Nanobody variants against a Gemmatimonadota peroxiredoxin

The nanobody covered a surface of loops, a helical stretch and a strand residue on its target, a thioredoxin-dependent peroxiredoxin from Gemmatimonadota. None of the binders was made or assayed, and all structures and binding effects were predictions.

Target sequence: MSEGLLQVGTEAPAWSAETSDGTRASLADFRGKQAVMLMFYPMDDTPGCTKQMCTARDEGTQYAAAGVARFGVNPGGVESHRGFADKYSLDFPLLVDDNSAIAAAYGVLREDGYTGRATYLIDRDGRIAYAAAGAHGADEVLEALHGG

Starting binder: QVQLVESGGGLVQPGGSLRLSCAASGFKFSEYDMNWVRQPPGKGLEWVSDIDEQSTYKTYADSVEGRFTIIRDNDKKMVYLQMTSLKTEDTAVYYCARGEFELGDDGILYPLEYEGQGTQVTVSS

Folding the sequences together gives this model.
């Protein structure tokens, strides 16, 4: 999976998807305004994914201060995502990744068809600033906005 | 073929310790969460612990929090469960399991993707 991740410095693949809020978000909406963090995860409301998402929630002040919008990414439907977000009071949207198209474009689809766990940061110019397999905290991710 | 082989169980007294091992083969081990689940006598499967692909997060059922530690070694394709302060309620067959699965009021809602034959832990005076 790490060998399939997109290279830092390259253009991030575009996406447009329904969110857990029932609205629609597109990567293009953030161009020139905010950096975007994508948190890919295998399944709603499971122990590992819950810890990943709750940690991102708890670090929300750091992301807001850095001008970073956060999104979870998983092919679960809007009802599953809404239930997950409501249960754990997640204060960021979860993208409905229809047919795992976003996961495939970002190179994080596992051989079993599930979304692999991965973290991307996309800068305001639409380029990948950070890409790593697994879950990663704000200190590590936000360092990428400072050149490294 | 996906294979998971558990070992390290045995008979211990309450308050004792054991370390369970799980040897994995046949899949890209470093891409999956790994879990321990257990089946107490006469009961269904209970989730015990989860560890993500890079050991960033470890989670535990309330009944074992503070007593059990899940560990993985991606180079050796091994998962461990270090158990301390064992209680008679911990008596069960213990299985390691690959992947994520949803928990409900009655235990695991989805069939486990893969599990081995298990290893018996018996905690008795």
């Amino acid at each position: 999976m790490s060998e399939g991740l997109l290279q830092v410095g390259t253009e991030a693949p575009a996406w447009s998807a329904e969110t857990s809020d029932g609205t629609r978000a597109s990567l293009a909406d953030f161009r020139g305004k905010q950096a975007v963090m994508l948190m890919f995860y295998p399944m709603d409301d499971t122990p590992g994914c819950t810890k990943q998402m709750c940690t991102a929630r708890d670090e929300g002040t750091q992301y807001a201060a850095a001008g970073v919008a956060r999104f979870g990414v998983n092919p679960g439907g809007v009802e599953s995502h809404r239930g997950f977000a409501d249960k754990y009071s997640l204060d960021f949207p979860l993208l409905v990744d229809d047919n795992s198209a976003i996961a495939a474009a970002y190179g994080v689809l596992r051989e079993d068809g599930y979304t692999g766990r991965a973290t991307y940061l996309i800068d305001r110019d639409g380029r990948i600033a950070y890409a790593a397999a697994g879950a990663h905290g704000a200190d590590e991710v936000l360092e990428a906005l400072h050149g490294g | 073929q996906v294979q998971l082989v558990e070992s390290g169980g045995g008979l211990v007294q309450p308050g004792g310790s054991l370390r369970l091992s799980c040897a994995a083969s046949g899949f890209k081990f470093s891409e999956y969460d790994m879990n321990w689940v257990r089946q107490p006598p006469g009961k269904g499967l209970e989730w015990v612990s989860d560890i993500d692909e890079q050991s960033t997060y470890k989670t535990y059922a309330d009944s074992v929090e503070g007593r059990f530690t899940i560990i993985r070694d991606n180079d050796k394709k091994m998962v461990y469960l270090q158990m301390t302060s064992l209680k008679t309620e911990d008596t069960a067959v213990y299985y390691c399991a690959r992947g994520e699965f949803e928990l409900g009021d009655d235990g695991i809602l989805y069939p486990l993707e893969y599990e081995g034959q298990g290893t018996q832990v018996t905690v008795s005076s």

Residues were numbered sequentially along each chain, without an antibody numbering scheme. Each variant was compared with the parent sequence, the best design up to that point, and only improvements were carried forward.

(1) E100->P and E102->L altered the binder's third binding loop, CDR3. E100 had rested against target P42 and T46, while E102 lay near the like-charged target D45. The variant looked like a better binder in the prediction and became the parent sequence. P100 met target P42, M43 and Y114, L102 grazed target M43, and binder K28 stopped packing against target E111. Relief of charge repulsion may have helped, although the edits were not separated.

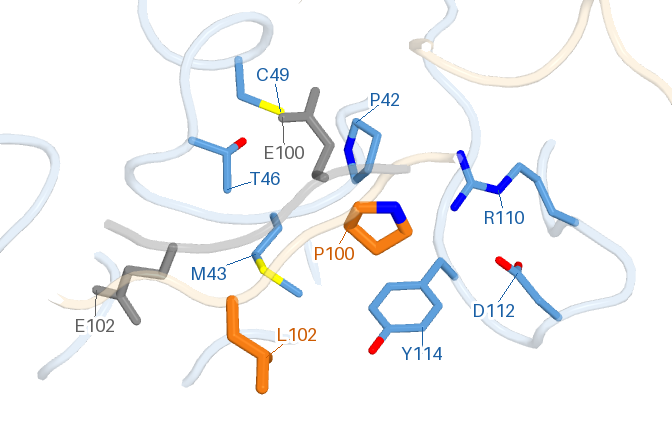
E100->P and E102->L near target P42, M43, T46 and Y114, with old side chains gray, new ones orange and target residues blue. Each close-up shows one of several predicted models, with close polar atoms joined by dashes; the discussion ignores those that don't recur across predictions.

(2) F101->V replaced a CDR3 ring that had only brushed target M43, T46 and P47. Predicted affinity exceeded that of the parent sequence, and the edit was kept. V101 lightly touched target T46 and P47. No new contact explained the gain, though the loop may have accommodated a smaller side chain more easily.

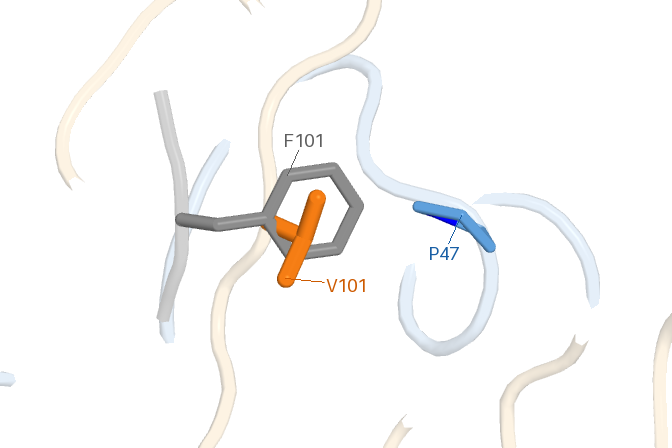
F101->V beside target P47.

(3) L103->Y changed a CDR3 leucine that had lain against target P47. The computed verdict was reduced binding. Y103 held no stable target contact, and binder L102 lost its packing against target D45. These losses probably accounted for the decline.

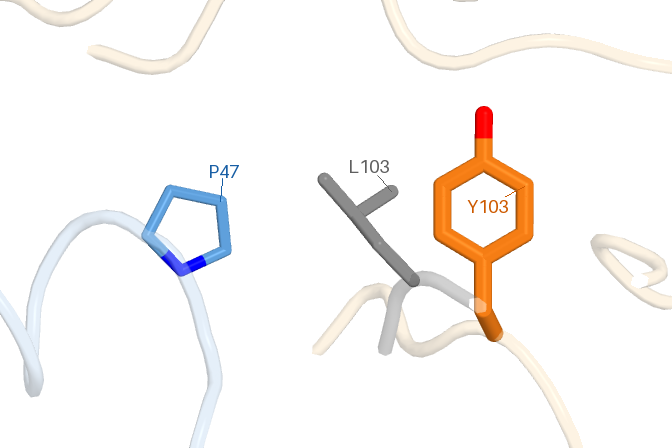
L103->Y beside target P47.

(4) P100->E and Y110->M were combined in CDR3, where P100 had contacted target M43 and Y114 and binder Y110 had no lasting target contact. The variant was predicted to bind better, and both edits were retained. E100 met target P42, M43 and T46 and formed a salt bridge with target R110, while M110 remained unengaged. Binder E31 and Y32 lost hydrogen bonds to target R110 and D112, respectively. The new charge pair plausibly outweighed these losses, but M110 could have contributed indirectly.

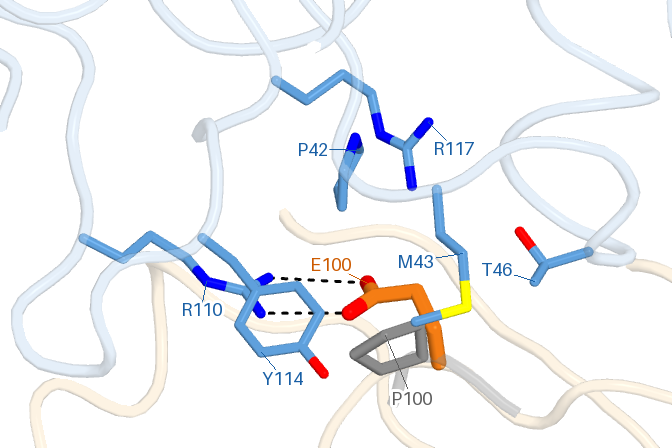
P100->E among target P42, M43, T46, R110 and Y114.

(5) Q54->L in CDR2 accompanied R98->S at the base of CDR3. Q54 had hydrogen-bonded to the backbone of target A133, and R98 had grazed target D112. Modelled affinity trailed that of the parent sequence. L54 skimmed target A133, G134 and H136, and S98 had no steady partner. A hydrogen bond and a positive charge near an acidic residue had both gone, and this comparison alone could not distinguish their effects.

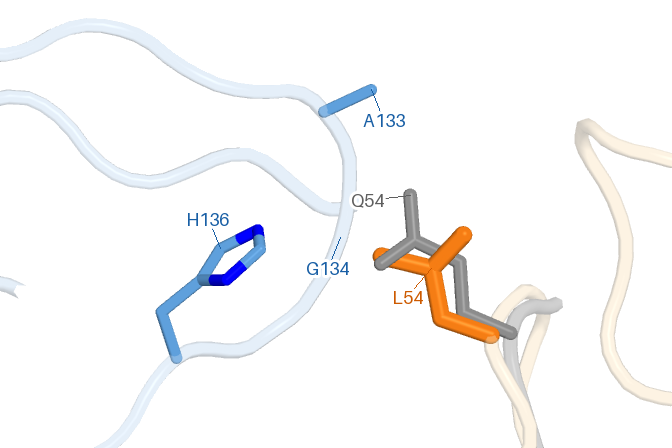
Q54->L near target A133, G134 and H136.

(6) D33->E lengthened a CDR1 side chain salt-bridged to target R117, while L103->P replaced the leucine against target P47. The predicted verdict was essentially unchanged binding, so neither edit was adopted. E33 kept the salt bridge and P103 kept the packing, suggesting that these interactions tolerated some change in shape.

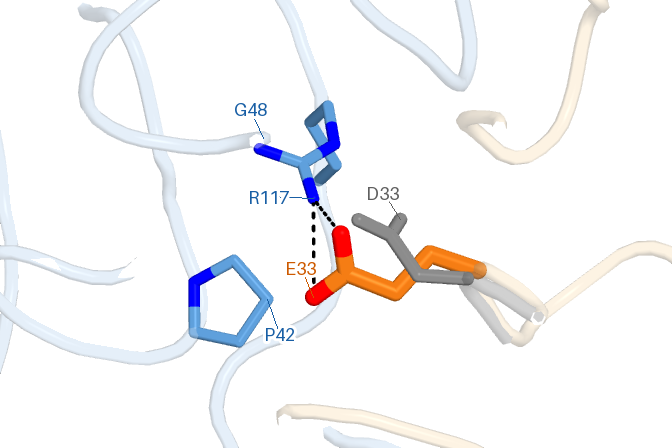
D33->E near target P42, G48 and R117.

(7) E53->D shortened a CDR2 residue that had both packed against and salt-bridged to target R117. The variant looked like a worse binder in the model. D53 preserved both interactions, but binder Q54 lost its hydrogen bond to target A133. Binder Y57 gained a hydrogen bond to target T55, and binder T59 gained packing against target P47. The shorter acid may have shifted the interface to reach its partner, though the contacts gave no clear cause.

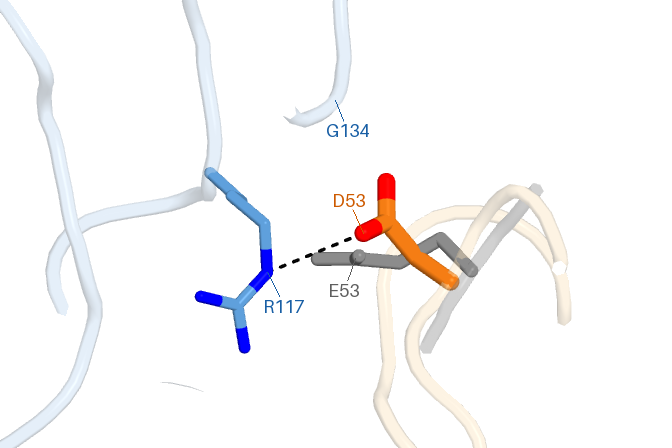
E53->D near target R117 and G134.

(8) Y32->E replaced a CDR1 tyrosine that had rested on target R110 and D112. Predicted affinity fell far below that of the parent sequence, and no reliable bound arrangement emerged. The likely reasons were the loss of the broad aromatic surface and the placement of an acid near target E111 and D112.

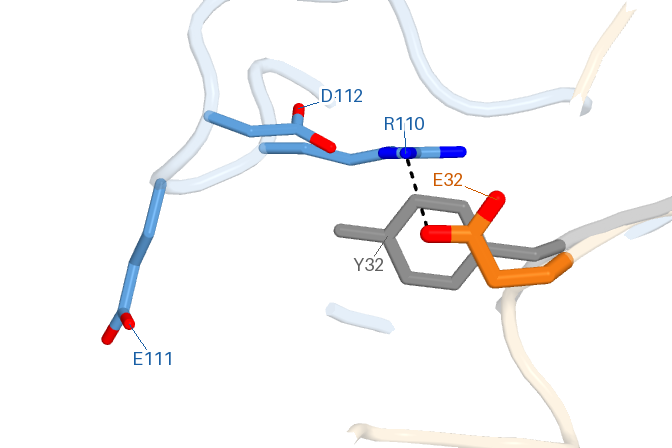
Y32->E near target R110, E111 and D112.

(9) K28->N and Y32->K both lay in CDR1. K28 had made packing contact and a salt bridge with target E111, and Y32 had covered target R110 and D112. The computed verdict was greatly reduced binding, and the binder could not be placed with confidence. A positive charge appeared to be no substitute for the ring, although removing the lysine at binder position 28 may also have mattered.

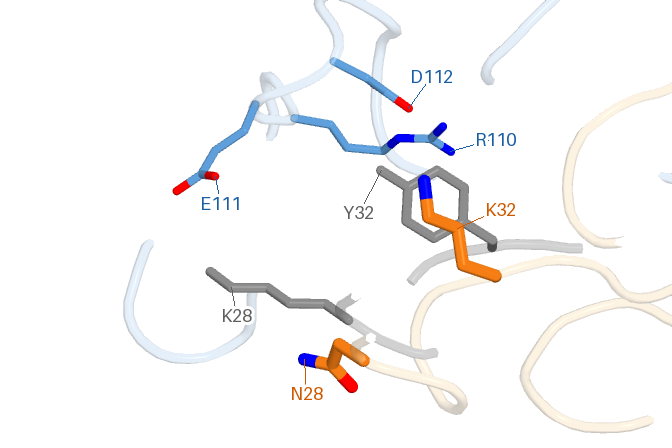
K28->N and Y32->K near target R110, E111 and D112.

(10) E31->L was paired with Y32->T. E31 had hydrogen-bonded to the backbone of target M1 and leaned on target M1 and R110, while Y32 lay on target R110 and D112. The variant looked like a far worse binder in the prediction, with no dependable pose. All three variants lacking Y32 had fared similarly, which pointed to the ring and left the share of E31 unresolved.

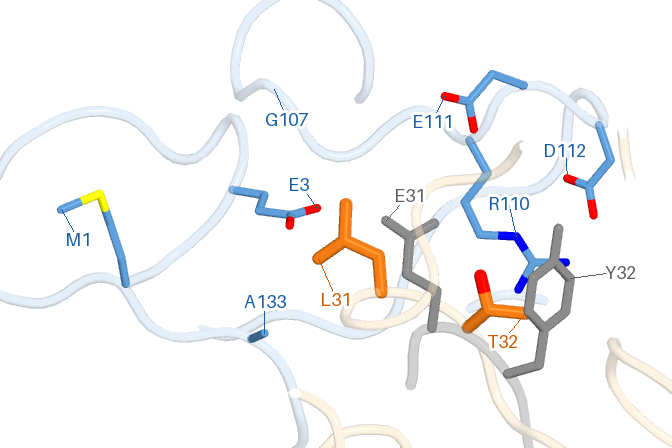
E31->L and Y32->T near target M1, R110, E111 and D112.

(11) Q54->L, now alone, replaced the glutamine bonded to the backbone of target A133. Computed affinity surpassed that of the parent sequence, and the edit was carried forward. L54 made only glancing contact with target A133, G134 and H136, which did not explain the gain. Because variant 5 differed from this one only by R98->S, its decline could be traced to the loss of that arginine.

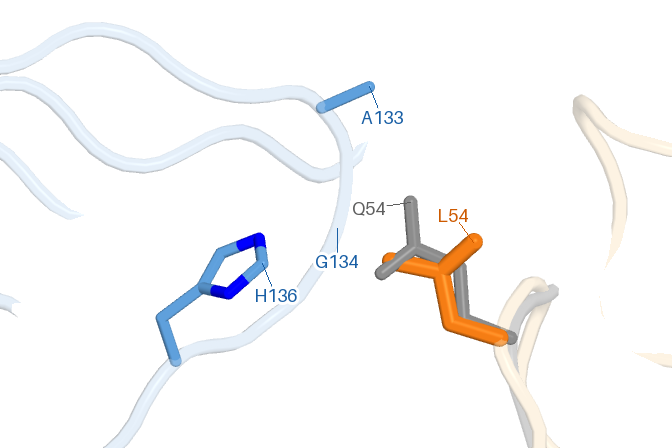
Q54->L beside target A133, G134 and H136.

(12) L103->D and P111->L altered CDR3, where L103 had sat against target P47 and binder P111 had no stable target contact. The predicted verdict was sharply reduced binding, and the complex was too uncertain for contacts to be assigned. Aspartate may have suited the nonpolar target proline poorly, or removing binder P111 may have disturbed the loop's shape.

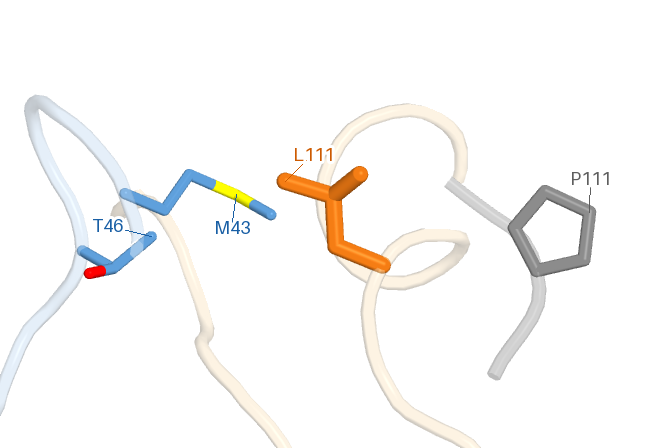
P111->L near target M43 and T46, with the variant superimposed on the earlier design's pose.

(13) E100->P removed the glutamate that had contacted target P42, M43 and T46 and paired with target R110. The variant was modelled as a worse binder than the parent sequence. P100 met target M43, T46 and Y114, and binder K28 lost packing against target E111. Binder E31 and Y32 regained their hydrogen bonds to target R110 and D112, and binder D50 settled against target P47, but these apparently did not make up for the salt bridge. By inference, the gain in variant 1 had come from E102->L, though the surrounding sequence differed.

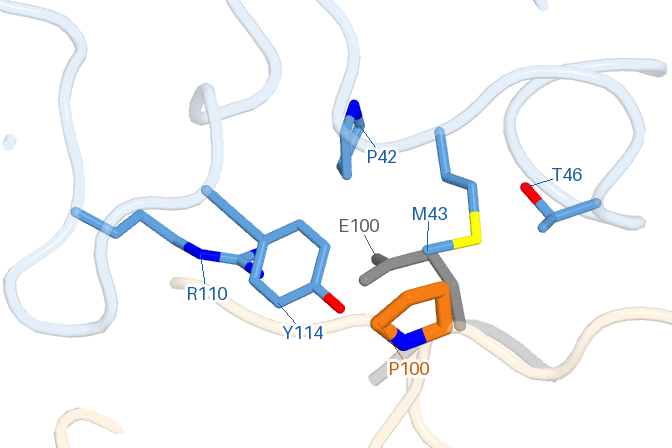
E100->P among target P42, M43, T46, R110 and Y114.

(14) L103->Y again replaced the leucine on target P47, this time in the updated parent sequence. Predicted affinity roughly equalled that of the parent, and leucine stayed. Y103 now packed against target P47, while binder D50 and L102 gained packing against target P47 and T46, respectively. The contrast with variant 3 suggested that tyrosine was tolerated when its surroundings let it keep the contact.

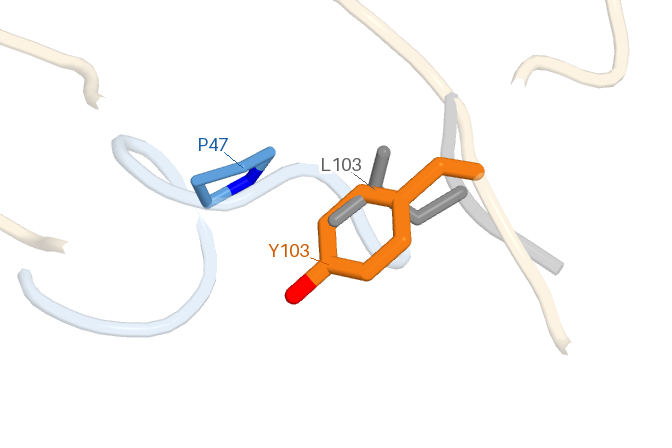
L103->Y next to target P47.

(15) L54->I and Y57->R were combined in CDR2. L54 had brushed target A133, G134 and H136, whereas Y57 had lain across target K51, Q52, T55 and A135. The variant looked like a much worse binder in the model, and no trustworthy pose was found. Exchanging a well-packed ring for a positive charge beside target K51 seemed the likelier cause, but neither edit was isolated.

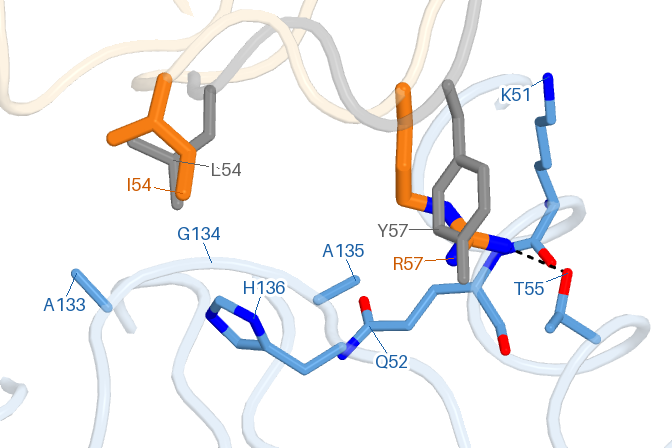
L54->I and Y57->R near target K51, Q52, T55 and A133 through H136.

(16) D50->N neutralized a residue at the edge of CDR2 that had lightly touched target P47 and G48. The computed verdict was little change in binding, and the edit was not kept. N50 packed against target P47, and the charge at this position appeared to matter little.

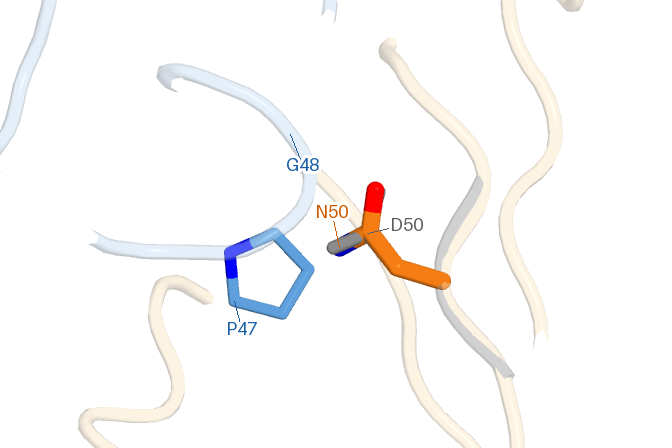
D50->N near target P47 and G48.

The best design overall was variant 11, which differed from the start by Q54->L, F101->V, E102->L and Y110->M. It was predicted to bind far better than the starting binder, with a confidently modelled interface.

Final binder: QVQLVESGGGLVQPGGSLRLSCAASGFKFSEYDMNWVRQPPGKGLEWVSDIDELSTYKTYADSVEGRFTIIRDNDKKMVYLQMTSLKTEDTAVYYCARGEVLLGDDGILMPLEYEGQGTQVTVSS

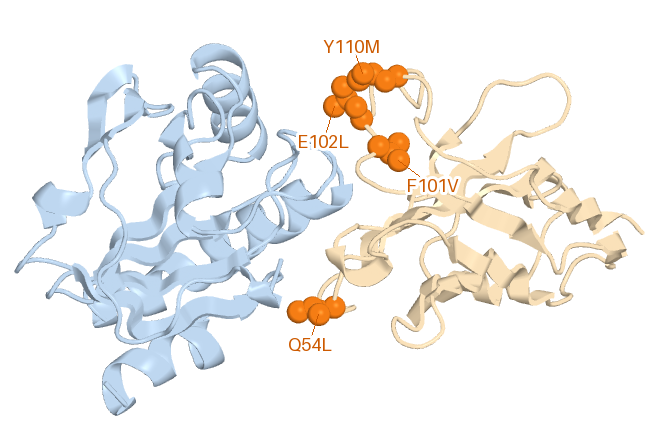
The whole final complex, with the target pale blue, the binder pale orange and side chains that differ from the start shown as orange spheres.

Overall, the predictions favored two aromatic contacts surrounded by complementary charges. Binder Y32 lay on target R110 and D112, and binder Y57 lay along target K51, Q52 and T55. The binder's acids met the target's arginines, D33 and E53 pairing with R117 and E100 with R110, and the longer glutamate was preferred at position 53. Binder K28 and R98 paired with target E111 and D112, respectively, while binder E31 held the backbone of target M1.

Around target P47, the predictions favored nonpolar packing from binder W47 and L103. At the margins they preferred valine to phenylalanine at binder position 101, leucine to glutamine at 54, and probably an uncharged residue at 102. The binder edits to avoid were replacing Y32, shortening E53, and removing the charge of R98 or a salt-bridged E100. On the weaker evidence of paired edits, the predictions also argued against arginine at position 57, aspartate at 103 and the loss of P111.